Designing a nanobody against a SinR family protein

The target is a bacterial SinR family protein, possibly a single domain of it, with this sequence: MSKIFLITYDLKEPGQDYSDLYEAIKGLGDWQHPLESVWMVKVNDFIVAQNIYDTLRPQIDENDLLFIVDITDRNRQGWLSKTVWTWLNKE

The binder is a nanobody (VHH), which starts as: EVQLVESGGGLVQPGGSLRLSCAASGRPLSAFPIAWYRQAPGKGRELVAGIPGEDETIYADSVKGRFTISRDNAKNTLYLQMNSLRPEDTAVYYCAAFRLVIYKKSKTPSRAKEYWGQGTLVTVSS

The predicted pose of the binder on its target:
């Protein structure tokens, strides 16, 4: 009874402290951080991308980019750790 | 902190109607994504209908056209109008609210929190 969202960003201020963004992502639910700019979170299945966006958008600057997509049960492939694939394939 | 109490469940014949209510206290329901879930015997909980944001409602395919979710902010109450009920709608119905709030840069992040009611039983049977 969960969805998996992929969260990706492009943060334009490399010296800036983005710890609030990272803590907001971790606070959404069970999470993985498989790529430097990509997180995956498990949330309840009525949550939509807008809810996640509204939570995360205040944590970044106007010049930063943020993209969120529901990847639940989508055709997925990649070269990632076994831990991440095991996490993705749990129900 | 929010507390949720469901009511309005009962026994109803196929084709009948029921209206479920979920009274909230503590915080306004308008501040949260909020939903109705149900759990039939021997099954997991499944989403029935939800209000993720102010201008959006979602429904499970199995209830579209028959069920209507609504919210009365003045009464801080969530409703589920269930029409054309079927035996497969038999379940315990739960109201749920989810806090996805991360407030301040200087503080440990608030984890997402789930608030669930105790449930109300709906039985659809001849």
């Amino acid at each position: 009874m969960s969805k998996i969202f992929l969260i990706t960003y492009d943060l334009k201020e490399p010296g800036q402290d983005y710890s609030d963004l990272y803590e907001a992502i971790k606070g959404l639910g069970d999470w993985q951080h498989p790529l430097e700019s990509v997180w995956m979170v498990k949330v309840n299945d009525f949550i939509v991308a807008q809810n996640i966006y509204d939570t995360l958008r205040p944590q970044i600057d106007e010049n930063d980019l943020l993209f969120i997509v529901d990847i639940t049960d989508r055709n997925r492939q990649g070269w990632l750790s076994k831990t991440v694939w095991t996490w993705l394939n749990k129900e | 902190e929010v507390q949720l109490v469901e009511s309005g469940g009962g026994l109803v014949q196929p084709g009948g109607s029921l209206r479920l209510s979920c009274a909230a206290s503590g915080r306004p329901l308008s501040a949260f994504p909020i939903a109705w879930y149900r759990q039939a015997p021997g099954k997991g909980r499944e989403l029935v209908a939800g209000i993720p944001g102010e201008d959006e409602t979602i429904y499970a395919d199995s209830v579209k056209g028959r069920f209507t979710i609504s919210r009365d902010n003045a009464k801080n109450t969530l409703y589920l109008q269930m029409n054309s009920l079927r035996p497969e709608d038999t379940a315990v119905y739960y109201c749920a609210a989810f806090r996805l709030v991360i407030y301040k840069k200087s503080k440990t992040p608030s984890r997402a929190k789930e608030y669930w009611g105790q449930g109300t039983l709906v039985t659809v049977s001849s």

The site on the target includes the helical residues Asp20, Glu23, Ala24, Lys26, Gly27, Leu28, Asn51, Thr55 and Gln59, the strand residue Asn44, and the loop residues Met1, Asp45, Phe46, Ile47 and Val48. Numbering is sequential along each chain and follows no antibody scheme.

All structures and binding changes here come from a computational model judging predicted interfaces, and none is measured. Each design is made from the best so far, called the parent, and compared with it. The first parent is the starting nanobody, which cannot be placed on the target with confidence.

1. What does I102R/K105P do in the binder's third binding loop, CDR3? Result: This design is expected to be a weaker binder, and the parent stays. Arginine adds charge where there was a hydrophobic side chain, and proline restricts the backbone, but neither version has a reliable pose from which to explain the loss.

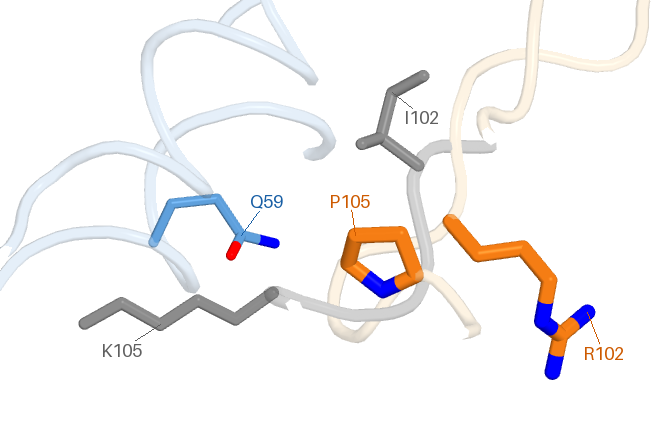
I102R/K105P near target Gln59, with the old binder laid onto the new pose, old side chains in gray, new ones in orange and target residues in blue. Only one of the repeated predictions is pictured each time, with dashes for its possible hydrogen bonds; the text goes by what most predictions agree on, which may be fewer bonds.

2. How does P33A/K104R fare, with one substitution in CDR1 and one in CDR3? Result: A weaker binder is expected, so neither is kept. One removes a rigid ring and the other exchanges two positive side chains. The pose remains uncertain, and this pair alone cannot tell us which matters.

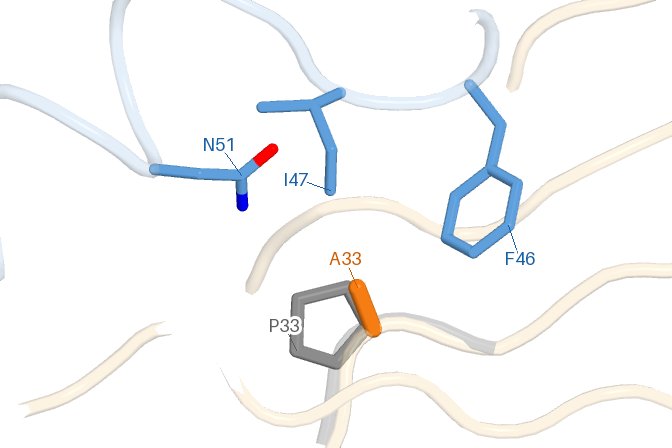
P33A beside target Phe46, Ile47 and Asn51.

3. What about K104R alone? Result: Predicted binding is about the same, and the parent stays. The charge is preserved, and there is still no trustworthy pose. The comparison suggests that P33A accounts for the previous loss, by itself or in combination.

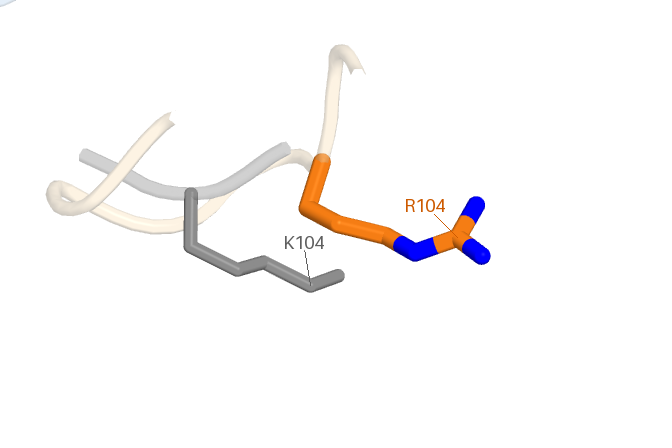
K104R, with no target residue near enough to be drawn.

4. What follows from A31T/V101P/S110T? Result: The design is expected to be a stronger binder and becomes the parent. A credible pose now appears, with binder Pro101 resting against target Gly27, Leu28 and Thr55, while binder Thr31 and Thr110 make no consistent contact. Proline may hold CDR3 in a shape that suits this helical surface, although its effect is not separated from those of the threonines.

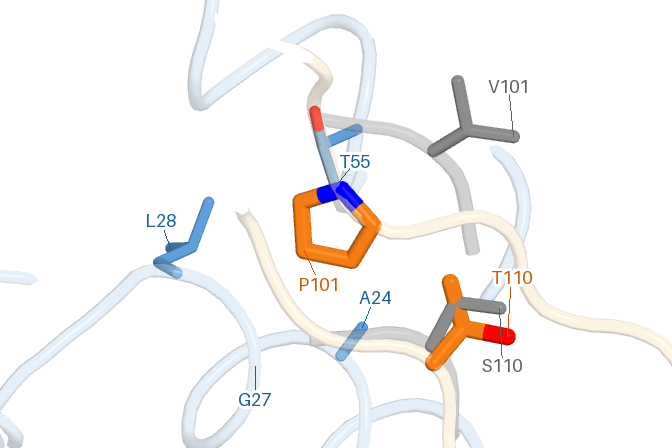
V101P/S110T with target Ala24, Gly27, Leu28 and Thr55.

5. What does a hydroxyl added to CDR3 by A112S do? Result: Expected binding is essentially unchanged, so alanine stays. Binder Ala112 already touches target Leu28 and shares a backbone-to-backbone hydrogen bond with Gly27. Serine keeps both contacts and adds hydrogen bonds to the backbone of those residues. The new bonds may only repay the cost of taking a hydroxyl out of water.

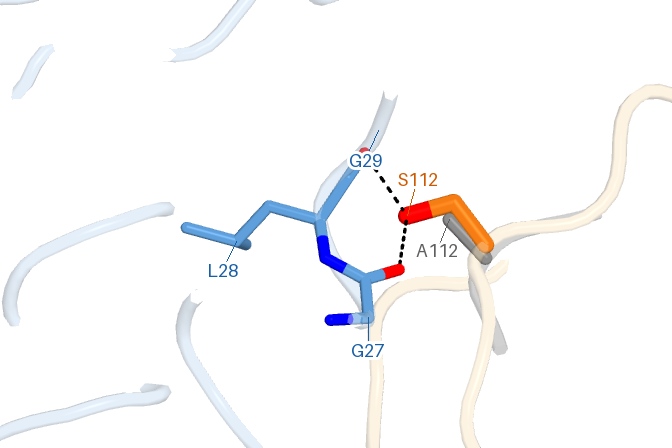
A112S beside target Gly27, Leu28 and Gly29.

6. How does the nanobody respond to E56I/L100Q/K105R? Result: We expect a weaker binder and retain the parent. There, Glu56 in CDR2 lies against target Val48 and Leu100 in CDR3 against target Asn51, while binder Lys105 has no regular partner. The variant loses its dependable pose. Disturbed packing at binder position 56 or 100 is a plausible cause, but neither is isolated.

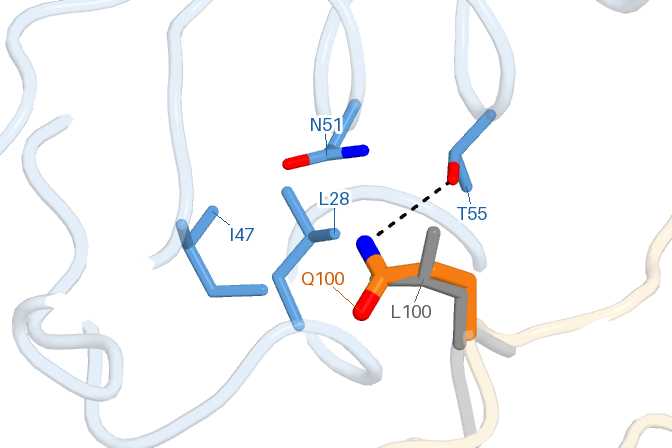
L100Q among target Leu28, Ile47, Asn51 and Thr55.

7. What happens with P52S/P101N, in CDR2 and CDR3? Result: This pair is expected to make a weaker binder and is dropped. The parent's Pro52 touches target Val48 and hydrogen-bonds through its backbone to Asn51, while its Pro101 meets target Gly27, Leu28 and Thr55. With two more flexible, polar residues the placement becomes uncertain, perhaps because the rings supply both loop shape and packing surface.

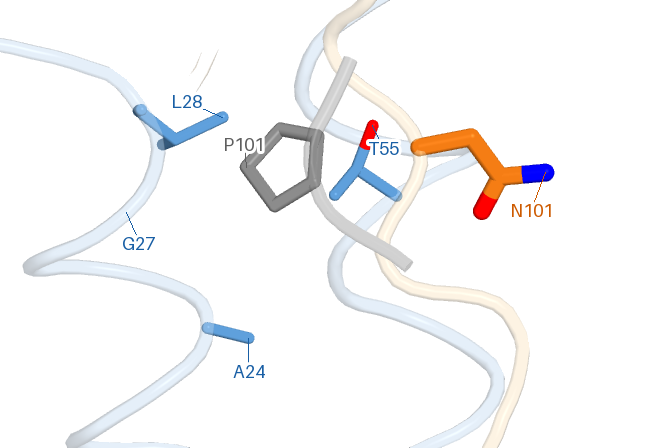
P101N with target Ala24, Gly27, Leu28 and Thr55.

8. Where does I58E/L100Q lead? Result: The prediction is a weaker binder, and the parent stands. Binder Ile58 in CDR2 normally sits against target Phe46, and binder Leu100 against target Asn51, but the variant cannot be placed reliably. A carboxylate is probably a poor neighbor for the aromatic ring. L100Q is also suspect, since design 6 shares it.

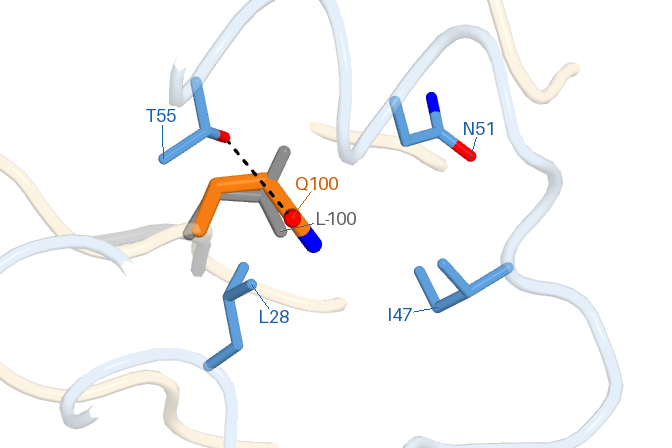
L100Q near target Leu28, Ile47, Asn51 and Thr55.

9. What is the effect of P109I in CDR3? Result: The design is expected to bind about as well as the parent, which stays. Binder Pro109 has no persistent contact here, whereas isoleucine reaches Glu23 and Ala24 on a target helix. Touching more of the surface does not necessarily improve the prediction.

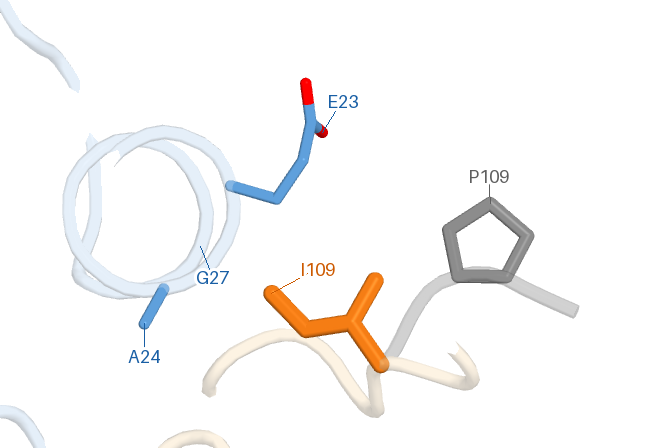
P109I near target Glu23, Ala24 and Gly27, with the old binder laid onto the new pose.

10. What if F98I replaces an aromatic ring in CDR3 with a branched side chain? Result: A stronger binder is expected, and this becomes the parent. Binder Ile98 meets target Asn44, Phe46 and Ile47, just as phenylalanine does, so the contacts do not explain the gain. The smaller side chain may fit that space more comfortably.

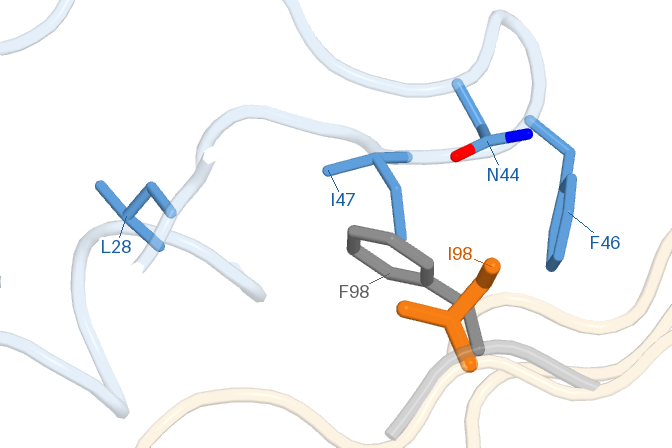
F98I with target Leu28, Asn44, Phe46 and Ile47.

11. How does P33T/P52N/E56Y play out across CDR1 and CDR2? Result: It is expected to be a far weaker binder and is set aside. The parent's Pro33 rests on target Phe46 and Ile47, and its Pro52 and Glu56 both meet target Val48. The variant has no convincing pose. Changing three neighbors of this hydrophobic loop probably spoils the fit, though we cannot divide the blame.

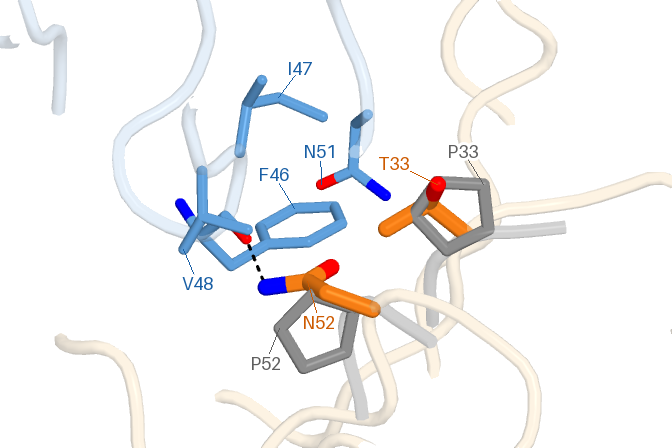
P33T/P52N beside target Phe46, Ile47, Val48 and Asn51.

12. What does A112S do now that the parent carries Ile98? Result: Predicted binding holds level, and the substitution is not adopted. Binder Ser112 again adds hydrogen bonds to the backbone of target Gly27 and Leu28 while keeping alanine's contacts. Elsewhere, binder Tyr103 stops packing against target Asp20, which might offset any benefit.

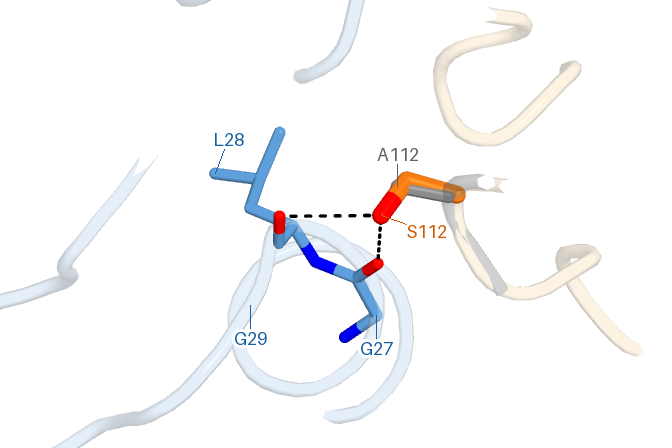
A112S with target Gly27, Leu28 and Gly29.

13. What comes of P52Y alone in CDR2? Result: Tyrosine is expected to give a weaker binder, so proline stays. Binder Tyr52 preserves the contact with target Val48 and the backbone hydrogen bond to Asn51. However, binder Pro109, which touches target Glu23 in this parent, loses that contact. The local contacts offer no explanation, but a bulkier residue with a freer backbone may shift how the nanobody sits.

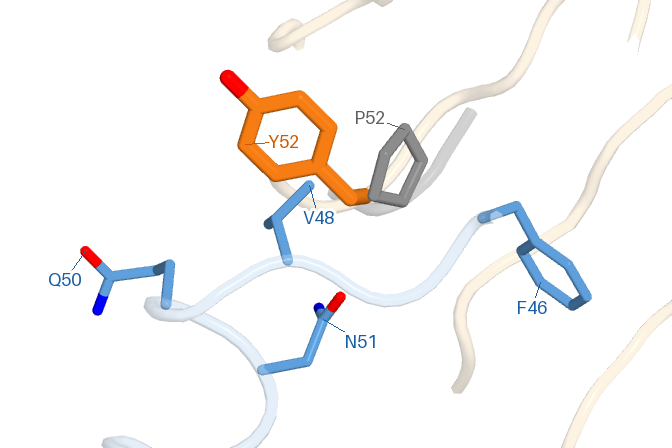
P52Y among target Phe46, Val48, Gln50 and Asn51.

14. What happens when P33A/I98V makes two side chains smaller? Result: The expectation is a weaker binder, leaving the parent in place. Binder Ala33 still meets target Phe46, and binder Val98 still meets target Asn44 and Phe46, but both lose Ile47. Binder Tyr37 gains packing against target Asp45, which apparently does not make up for leaving a hydrophobic residue less covered.

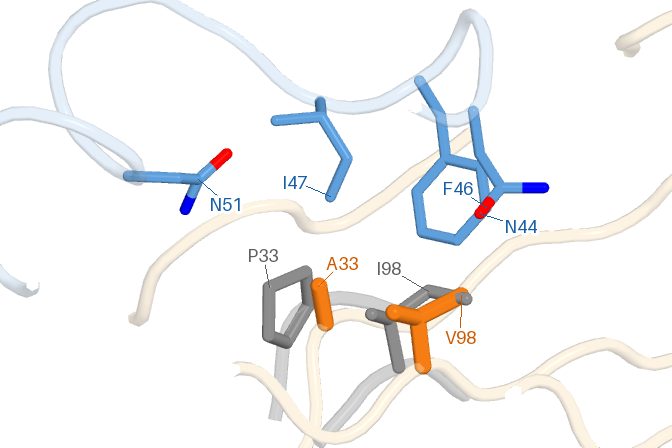
P33A/I98V with target Asn44, Phe46, Ile47 and Asn51.

15. How does Y103K/P109I fare in CDR3? Result: This design is expected to be a far stronger binder and becomes the parent. Binder Tyr103 hydrogen-bonds to target Asp20 and lies against Asp20 and Gln59. Lysine gives up Gln59 but stays against Asp20 and forms a salt bridge with it. Binder Ile109 spans target Asp20, Glu23 and Ala24, where proline reaches only Glu23. Since P109I alone is neutral in an earlier parent, the likely source of the gain is a positive charge facing this acidic helix, possibly helped by the isoleucine.

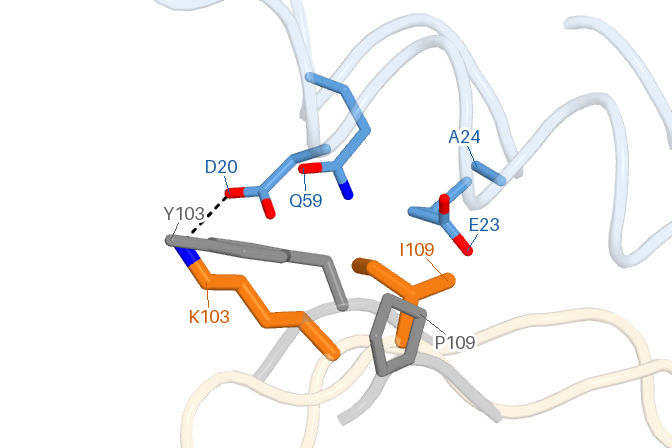
Y103K/P109I with target Asp20, Glu23, Ala24 and Gln59.

16. What should we make of P52E/L100F/R111N? Result: A much weaker binder is expected, and the parent is retained. The pose becomes unreliable once three contacting binder residues are replaced. Pro52 meets target Val48 and Asn51, Leu100 meets target Ile47 and Asn51, and Arg111 touches target Gly27 while hydrogen-bonding to the backbone of Lys26. Lost rigidity, crowding and altered charge could each contribute.

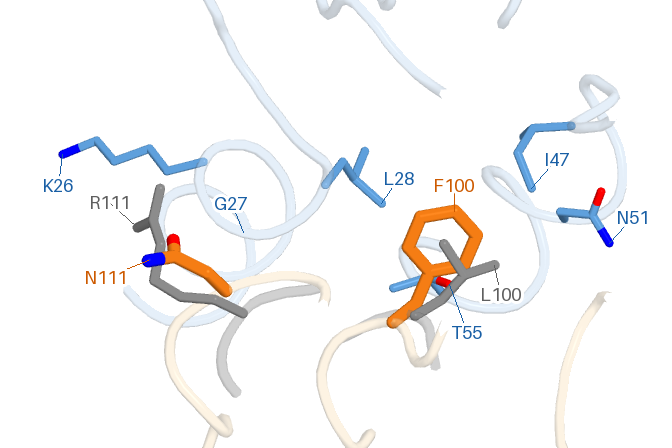
L100F/R111N with target Lys26, Gly27, Leu28, Ile47, Asn51 and Thr55.

17. How does A112S behave alongside binder Lys103 and Ile109? Result: It is expected to be neither a stronger nor a weaker binder, so the parent stays. Serine retains the backbone bond to target Gly27 and adds hydrogen bonds to the backbone of Gly27 and Leu28, but no longer packs against Leu28. The extra bonds again bring no evident advantage.

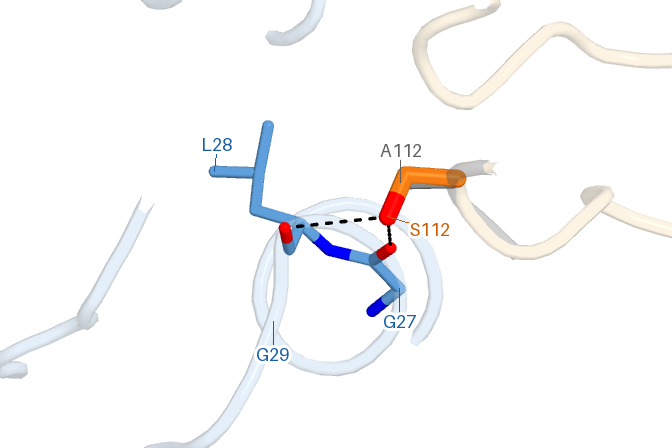
A112S next to target Gly27, Leu28 and Gly29.

18. What do the three polar side chains of G53N/I98T/A112S bring? Result: Expected binding is comparable, and none is carried forward. Binder Asn53 just grazes target Val48, Gln50 and Asn51, where glycine has no stable contact. Binder Thr98 trades packing against target Asn44 for a hydrogen bond and still touches Phe46 and Ile47. Binder Ser112 behaves as in design 17.

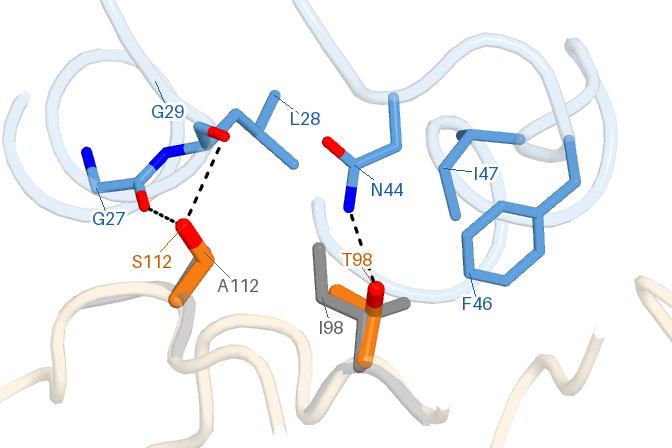
I98T/A112S with target Gly27, Leu28, Gly29, Asn44, Phe46 and Ile47.

19. What about I58L/I98T? Result: We expect a binder of similar strength, and the parent stays. Binder Leu58 keeps the contact with target Phe46 and adds Val48. Binder Thr98 again hydrogen-bonds to target Asn44 and touches Phe46 and Ile47, while binder Leu100 loses target Ile47. These changes may balance. Threonine, branched like isoleucine, seems tolerated where a polar partner adjoins the hydrophobic surface.

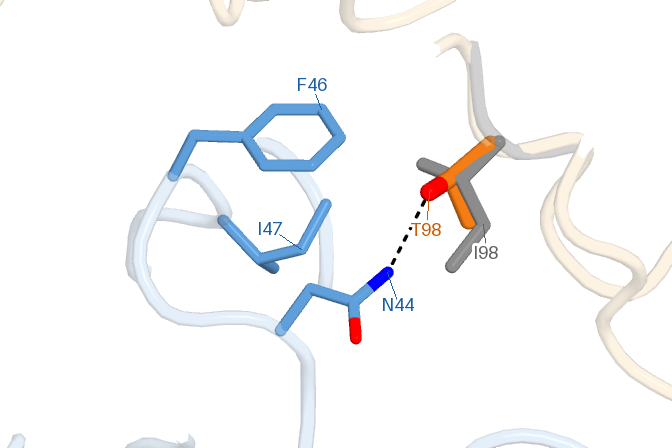
I98T beside target Asn44, Phe46 and Ile47.

The best overall is design 15, which carries A31T/F98I/V101P/Y103K/P109I/S110T. Its interface is predicted with confidence, and it is expected to be a far stronger binder than the start. Its sequence is: EVQLVESGGGLVQPGGSLRLSCAASGRPLSTFPIAWYRQAPGKGRELVAGIPGEDETIYADSVKGRFTISRDNAKNTLYLQMNSLRPEDTAVYYCAAIRLPIKKKSKTITRAKEYWGQGTLVTVSS

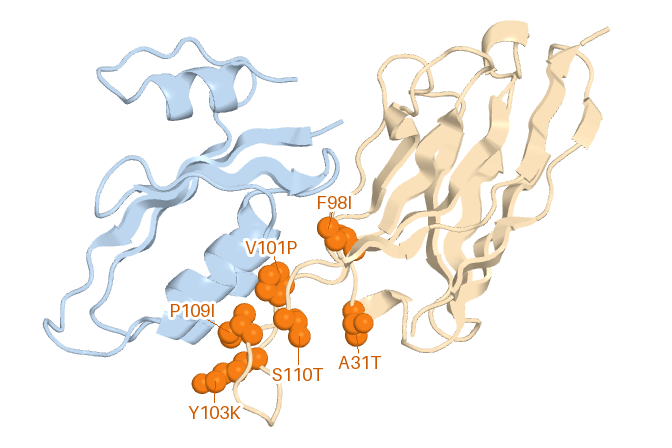
The whole final complex, with the target in pale blue, the binder in pale orange and side chains that differ from the start as orange spheres.

What does this target want from a binder? The predictions favor close, mostly nonpolar cover for its Phe46, Ile47 and Val48. Binder Pro33, Pro52, Ile58, Ile98 and Leu100 supply it, together with Ala35, Glu56 and framework Tyr37 and Leu47. At binder position 98, isoleucine is preferred to phenylalanine, and threonine appears acceptable in combination. At the rim, binder Tyr37 and Glu114 hydrogen-bond to target Asp45 and Asn44, respectively.

Along the helices, the favored binder has proline at 101 against target Gly27, Leu28 and Thr55, and a positive side chain at 103 facing target Asp20, accompanied by isoleucine at 109. Its Arg111 and Ala112 hydrogen-bond to the target backbone.

The predictions discourage replacing the binder's prolines at 33, 52 and 101, putting a negative charge at 58, or using glutamine or phenylalanine at 100, though most of that evidence comes from combined substitutions. They give no reward for serine at 112, despite its added hydrogen bonds.